# Interface edits in an antibody Fv against a bacterial DUF3010 protein

The target is a bacterial DUF3010 domain-containing protein: MKVIAIDIDSSRVIIYAIELLDDGTISNITGDFKSITIKDDYDNSEIREFQSTIHSFFDNLNPTKIAVLKRMTKGKFAASPVSFKLEGLIQCYQNCDVQFVSPLTLNAFYKKNVSTIELQNKYQTNAARLAQYLIS

The starting Fv, with heavy chain (HC) and light chain (LC) each numbered sequentially, is: VH: EVQLVQSGAEVKKPGSSVKVSCKASGYGNILIFLHWVRQAPGQGLEWIGEISSYYTNTKYNQKFKDRATLTVDKSTSTAYMELSSLRSEDTAVYYCARRGFDYNSRALLVWGQGTLVTVSS VL: DIQMTQSPSSVSASVGDRVTITCKASQSISNYLAWYQQKPGKSPKLLIYKNEPADSGVPSRFSDSGSGTDFTLTISSLQPEDFATYFCQQYYSSPYTFGGGTKVEIK

Backbone model:
Amino acid sequence: MKVIAIDIDSSRVIIYAIELLDDGTISNITGDFKSITIKDDYDNSEIREFQSTIHSFFDNLNPTKIAVLKRMTKGKFAASPVSFKLEGLIQCYQNCDVQFVSPLTLNAFYKKNVSTIELQNKYQTNAARLAQYLIS
Amino acid sequence: EVQLVQSGAEVKKPGSSVKVSCKASGYGNILIFLHWVRQAPGQGLEWIGEISSYYTNTKYNQKFKDRATLTVDKSTSTAYMELSSLRSEDTAVYYCARRGFDYNSRALLVWGQGTLVTVSS
Amino acid sequence: DIQMTQSPSSVSASVGDRVTITCKASQSISNYLAWYQQKPGKSPKLLIYKNEPADSGVPSRFSDSGSGTDFTLTISSLQPEDFATYFCQQYYSSPYTFGGGTKVEIK
Repeated sequence: MKVIAIDIDSSRVIIYAIELLDDGTISNITGDFKSITIKDDYDNSEIREFQSTIHSFFDNLNPTKIAVLKRMTKGKFAASPVSFKLEGLIQCYQNCDVQFVSPLTLNAFYKKNVSTIELQNKYQTNAARLAQYLIS
Repeated sequence: EVQLVQSGAEVKKPGSSVKVSCKASGYGNILIFLHWVRQAPGQGLEWIGEISSYYTNTKYNQKFKDRATLTVDKSTSTAYMELSSLRSEDTAVYYCARRGFDYNSRALLVWGQGTLVTVSS
Repeated sequence: DIQMTQSPSSVSASVGDRVTITCKASQSISNYLAWYQQKPGKSPKLLIYKNEPADSGVPSRFSDSGSGTDFTLTISSLQPEDFATYFCQQYYSSPYTFGGGTKVEIK
């Protein structure tokens, strides 16, 4: 079972992908595709390149689940508008539905479970937490 | 680990063509933003061109524009560089290389092992 | 086309020496410059781009400086494994041209 977890921080899309093997071991299959950042979301070429790149990564892994961690859309702590633009481009992927998981759902899960995923990069913490949730 | 694996060495006669292959392996190693670079024996590196998305957008160094063709076969995860009308000065090691995926980082991160093409009568 | 002028073409040095390699662009390339190391019979390896090491495996003795047209790669204390040829490359605009290379040899 292959899953892709996504955490969006402003113009930075953070990726953590894992495979749950038949023997119960967890393999990190992210490779060097750990994050992708855009500079100018008003540049059509840059937006097309972002979409084609991340959809190609999904095609390469052929996952059974893809999920994006939800962020607030309104109020003082709302995520930036560019993050929702990138989310929409991810959601357009045709070969696997994209799920949206709330931080409350993750917090509830980790009250009953310990994190078992090793991190090389601190910025991937939320994506890794989501990835472990997806294989549970 | 991510790798780009190229086809074996070739010996060609002047006026012929060569088609070098480059196959991606390893998770997350997709065949977009692929560049081709060559190095004549004892010489520096020379950029040939790039093929950037699965929409087959290509750019060529003007020096090679009329002789070089870059393609990708998505079904086999294999890229190709074809160079026609070969001359002895085309004798070189030909590399494929992929840039990083971060839009702010476009340096050539993953390199193939190189393919020696020898053009001699 | 943007010309990349790299100097010196070679340097003889001893282990522990400080080595400085320069690269000049014929026009501004902002900070879109990469440095590669190539050992005999091997593919080039990315060392530094945008003034940052390519990954955590690049030794801290490698650093670069510059922006615009003038760039410098510095090896602060040369090690036996650093004897290689070094290339700069601009990736500001196509064709993405390389410098002529600098061969670092044992004295």

All structures and binding outcomes here are computational predictions, and none has been measured.

## HC N104V

The N104V variant is predicted to bind about as well as the starting design, which remains the parent sequence. In CDR-H3, HC Asn104 only grazes target Lys39, whereas valine rests against it. This closer contact with a flexible side chain appears to add little.

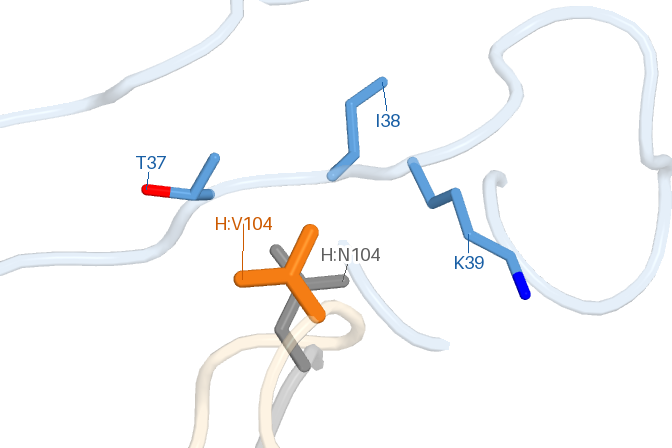
HC N104V beside target Thr37, Ile38 and Lys39, with the old side chain gray, the new one orange and target residues blue. Only one of the repeated predictions is pictured each time, with dashes for its possible hydrogen bonds; the text follows the consensus of the predictions, so the two can differ.

## HC N57D

With N57D, predicted target engagement improves, and the variant becomes the parent sequence. Neither asparagine nor aspartate at this CDR-H2 position touches the target consistently, so direct contacts do not explain the gain.

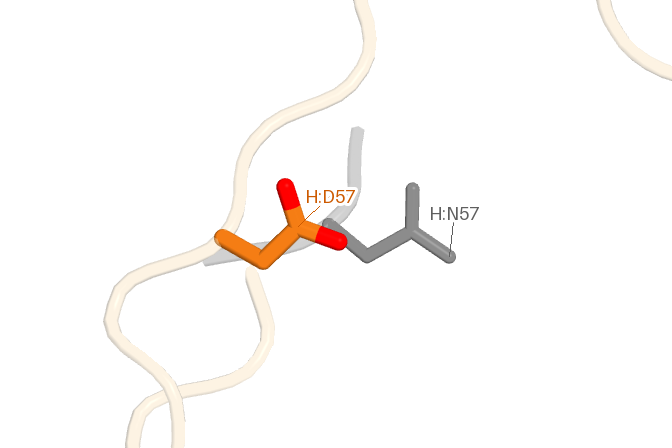
HC N57D, with no target residue close enough to be drawn.

## HC I32R

Set against the parent sequence, I32R is a far weaker predicted binder. HC Ile32 in CDR-H1 lies against target Ser52, while arginine meets target Thr53. HC Tyr54 and Tyr55 also lose their respective contacts with target His55 and Ser52. A long, charged side chain probably fits poorly against this helix and unsettles its neighbours.

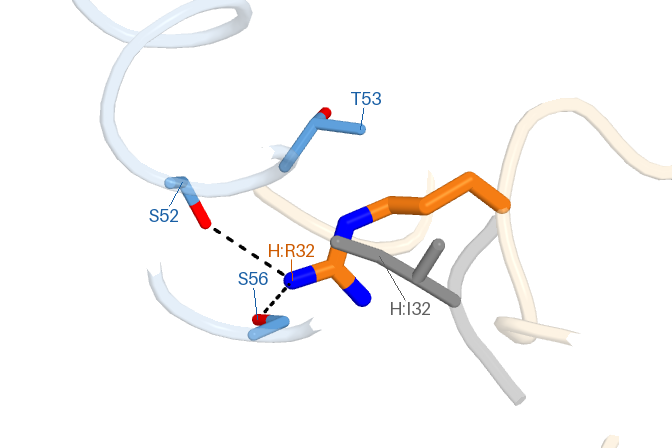
HC I32R with target Ser52, Thr53 and Ser56.

## HC G28F

G28F amounts to a large loss for predicted binding. HC Gly28 in CDR-H1 skims target Thr30, Phe57 and Asn60. Phenylalanine presses against target Phe33, Phe57 and Asn60, and HC Asn29 gains a hydrogen bond to the last of these. The loss despite added contacts suggests that the loop needs glycine's small size or backbone freedom.

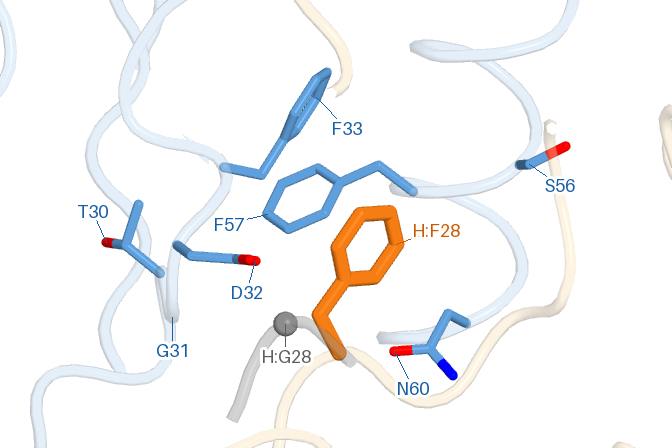
HC G28F with target Thr30, Phe33, Phe57 and Asn60.

## HC G28N

The G28N variant is expected to bind more weakly than the parent sequence. Where glycine makes only glancing contact, asparagine hydrogen-bonds to the backbone of target Thr30 and packs against target Thr30, Gly31 and Phe57. HC Arg106 also gains a salt bridge to target Glu49. With both polar and aromatic replacements disfavoured, glycine itself seems to matter.

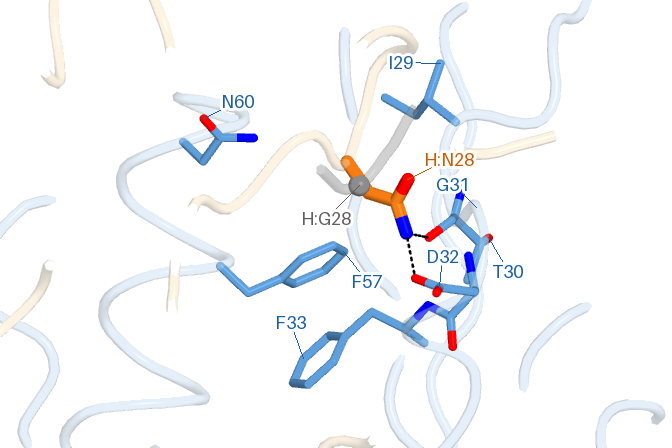
HC G28N with target Thr30, Gly31 and Phe57.

## HC Y54L

The computed effect of Y54L is reduced target engagement. HC Tyr54 in CDR-H2 spans target Ser52, His55 and Ser56, but leucine holds no lasting contact, and HC Tyr55 loses target Ser52 as well. The broad ring likely covers this helix surface in a way that a shorter, branched side chain cannot.

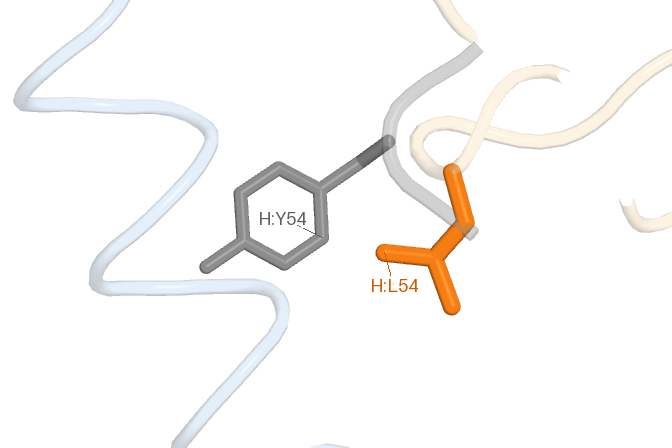
HC Y54L, with the old binder laid onto the new pose and no target residue near enough to draw.

## HC I30Y+Y103I

Compared with the parent sequence, I30Y+Y103I is modelled as a weaker binder. Tyrosine at HC position 30 keeps target Phe57 and Asn60 but loses Ser56. Isoleucine at HC position 103 keeps target Glu46 and Glu49 and exchanges Ser45 for Ile36, Ile38 and Phe50.

Nearby, target Glu49 gains polar bonds to HC Asn104 and Arg106 but loses HC Phe33, and HC Asp102 loses its hydrogen bond to target Thr37. The decline cannot be assigned to either edit alone.

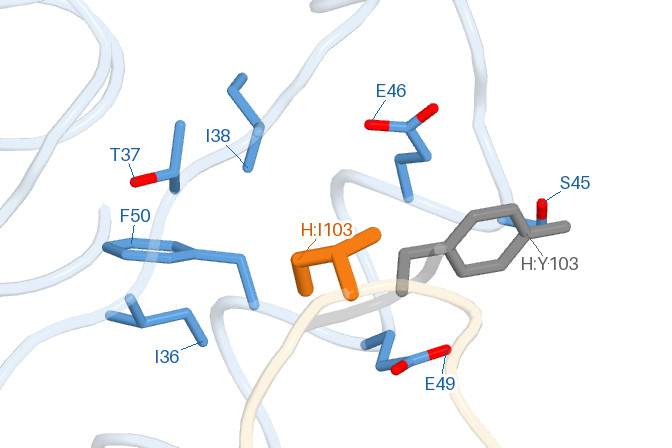
HC Y103I with target Ile36, Ile38, Glu46, Glu49 and Phe50.

## HC Y103R

Y103R represents a loss for predicted binding. HC Tyr103 in CDR-H3 lies along target Ser45, Glu46 and Glu49. Arginine forms a salt bridge with target Asp43 and a hydrogen bond to Ser45, but packs only against Glu46. These polar bonds apparently fail to replace the ring's wider coverage of the helix.

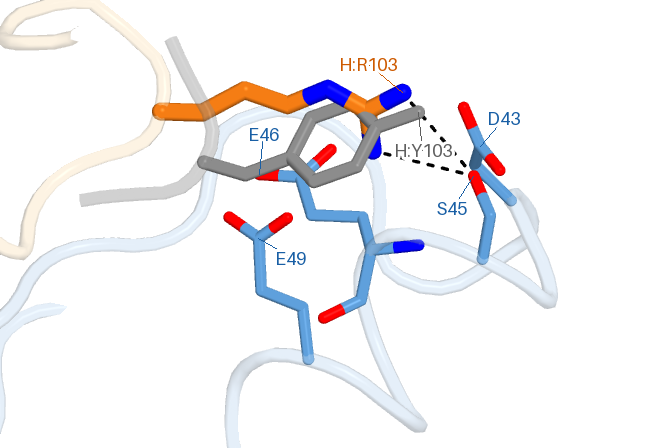
HC Y103R with target Asp43, Ser45, Glu46 and Glu49.

## HC Y54L+D102N

The Y54L+D102N variant is predicted to bind less tightly than the parent sequence. Leucine retains target Ser52 but gives up His55 and Ser56, and HC Tyr55 again loses target Ser52. Asparagine at HC position 102 preserves aspartate's packing against target Ile36 and Thr37 and its hydrogen bond to the Thr37 backbone. Y54L is unfavourable alone and could account for the result, leaving the effect of D102N unresolved.

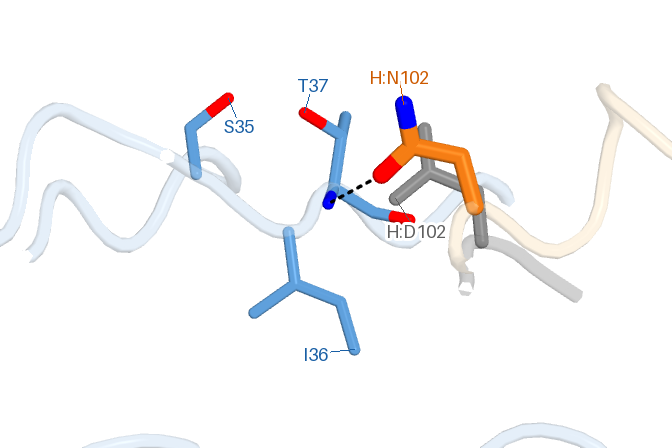
HC D102N with target Ser35, Ile36 and Thr37.

## HC Y27F

With Y27F, modelled engagement falls below that of the parent sequence. HC Tyr27 in CDR-H1 rests on target Ile29, and phenylalanine keeps that contact while adding target Leu61. The contacts do not explain why removing the hydroxyl is costly.

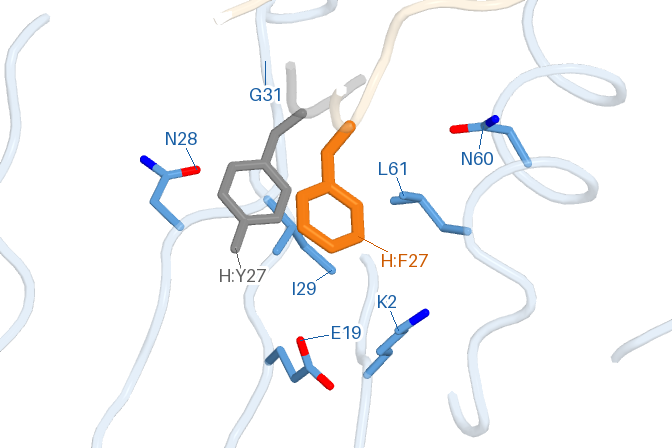
HC Y27F among target residues including Ile29 and Leu61.

## HC I30Q

Beside the parent sequence, I30Q is a far weaker binder in the prediction. HC Ile30 contacts target Ser56, Phe57 and Asn60, of which glutamine retains only Phe57. New contacts from HC Ile32 to target Ser56 and from HC Tyr103 to target Lys39 do not compensate. A polar amide is probably ill suited to this partly aromatic surface.

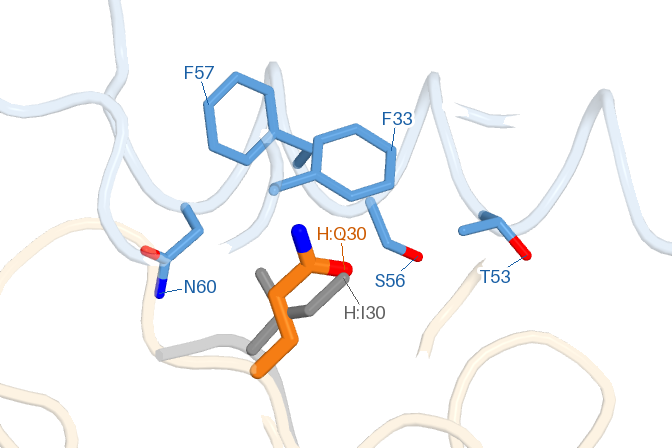
HC I30Q with target Phe33, Ser56, Phe57 and Asn60.

## HC S53T

S53T counts as a gain for predicted binding and joins N57D in the parent sequence. HC Ser53 in CDR-H2 has no stable target contact, while threonine just brushes target Ser56. So light a touch hardly explains the gain, although the added methyl group may help steady the loop.

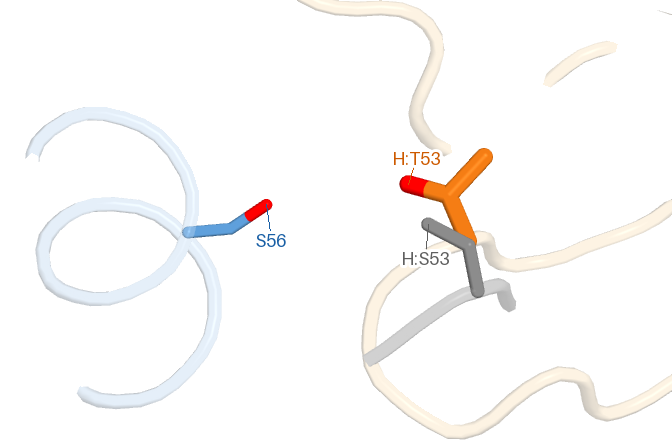
HC S53T with target Ser56.

## HC I32F

The I32F variant is expected to bind about as well as the parent sequence and is not carried forward. HC Ile32 now only grazes target Thr53 and Ser56, whereas phenylalanine settles against Ser56 and Phe57. HC Ile30 also reaches target Phe33. Given the arginine result, HC position 32 seems to tolerate hydrophobic bulk better than positive charge.

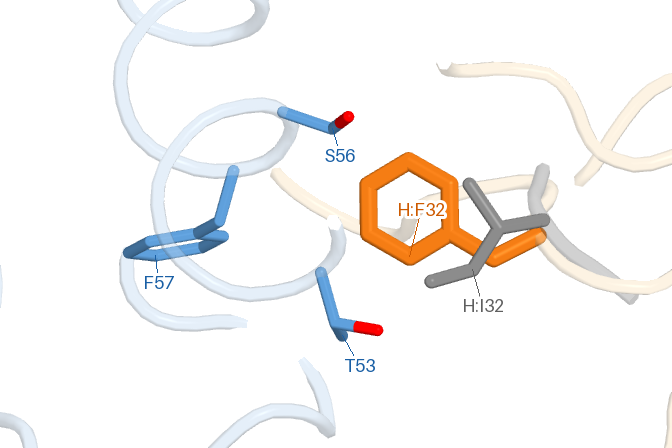
HC I32F with target Thr53, Ser56 and Phe57.

## HC D102H

The predicted effect of D102H is reduced engagement. HC Asp102 hydrogen-bonds to the backbone of target Thr37, and histidine bonds to that residue's side chain instead. HC Tyr103 gains a backbone hydrogen bond to target Thr37 but leaves Ser45 and Glu49. HC Tyr55 gains target Arg48, while HC Tyr54 loses target Ser56. The bulkier histidine may shift these tyrosines out of their preferred packing.

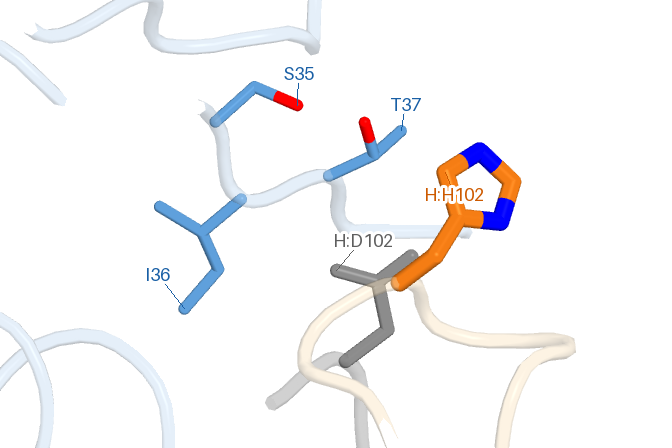
HC D102H with target Ser35, Ile36 and Thr37.

## HC Y27M+I30M

Set against the parent sequence, Y27M+I30M is a far stronger predicted binder, and both edits are kept. HC Met27 maintains tyrosine's contact with target Ile29. HC Met30 holds target Phe57 and Asn60, as isoleucine does, and adds Phe33. HC Thr53 also comes to rest on target Ser52. Flexible, nonpolar methionine plausibly fits the two target phenylalanines well, but neither edit is tested alone, so the gain belongs to the pair.

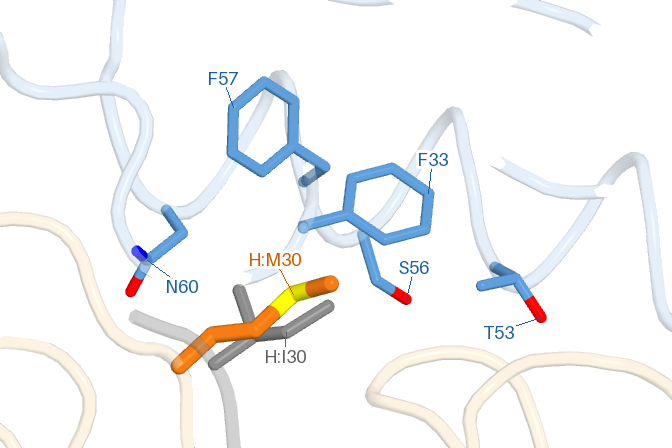
HC I30M with target Phe33, Phe57 and Asn60.

## HC Y27M+I30M+S53T+N57D and the target's preferences

The best design overall, predicted to bind far better than the start, is: VH: EVQLVQSGAEVKKPGSSVKVSCKASGMGNMLIFLHWVRQAPGQGLEWIGEISTYYTDTKYNQKFKDRATLTVDKSTSTAYMELSSLRSEDTAVYYCARRGFDYNSRALLVWGQGTLVTVSS VL: DIQMTQSPSSVSASVGDRVTITCKASQSISNYLAWYQQKPGKSPKLLIYKNEPADSGVPSRFSDSGSGTDFTLTISSLQPEDFATYFCQQYYSSPYTFGGGTKVEIK

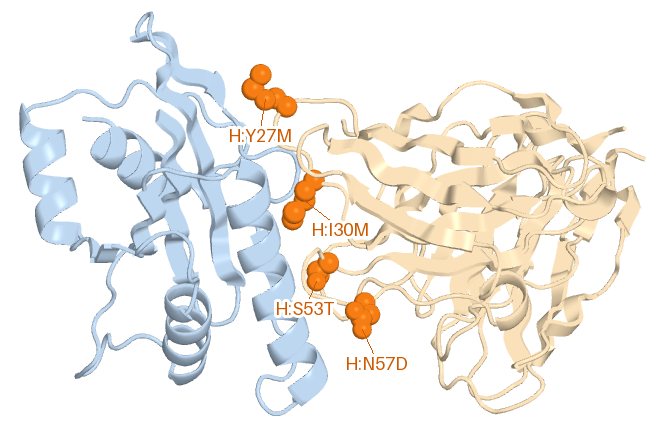
The final complex, with the target pale blue, the binder pale orange and the side chains that differ from the start as orange spheres.

The predictions favour an interface carried by the HC. In CDR-H1, they favour paired methionines at positions 27 and 30 against target Ile29, Phe33 and Phe57, with glycine at HC position 28 and a hydrophobic residue at 32. In CDR-H2, HC Tyr54 and Tyr55 cover the target helix from Ser52 to Asn60, and threonine and aspartate are preferred at HC positions 53 and 57.

In CDR-H3, the predictions favour HC Asp102 against the backbone of target Thr37, and HC Tyr103 along target Ser45, Glu46 and Glu49. The modelled interface also includes HC Phe101 on target Phe33, and salt bridges from HC Arg98 to target Asp32 and from HC Arg99 and Arg106 to target Glu49. These positions are untested, as is LC Lys50, which sits near the like charge of target Lys39.

The predictions argue against enlarging HC Gly28, placing glutamine at HC position 30, arginine at 32, phenylalanine at 27 or histidine at 102, and giving up the rings at 54 and 103. Added contacts alone are an unreliable guide, since several variants gain them and still lose predicted affinity.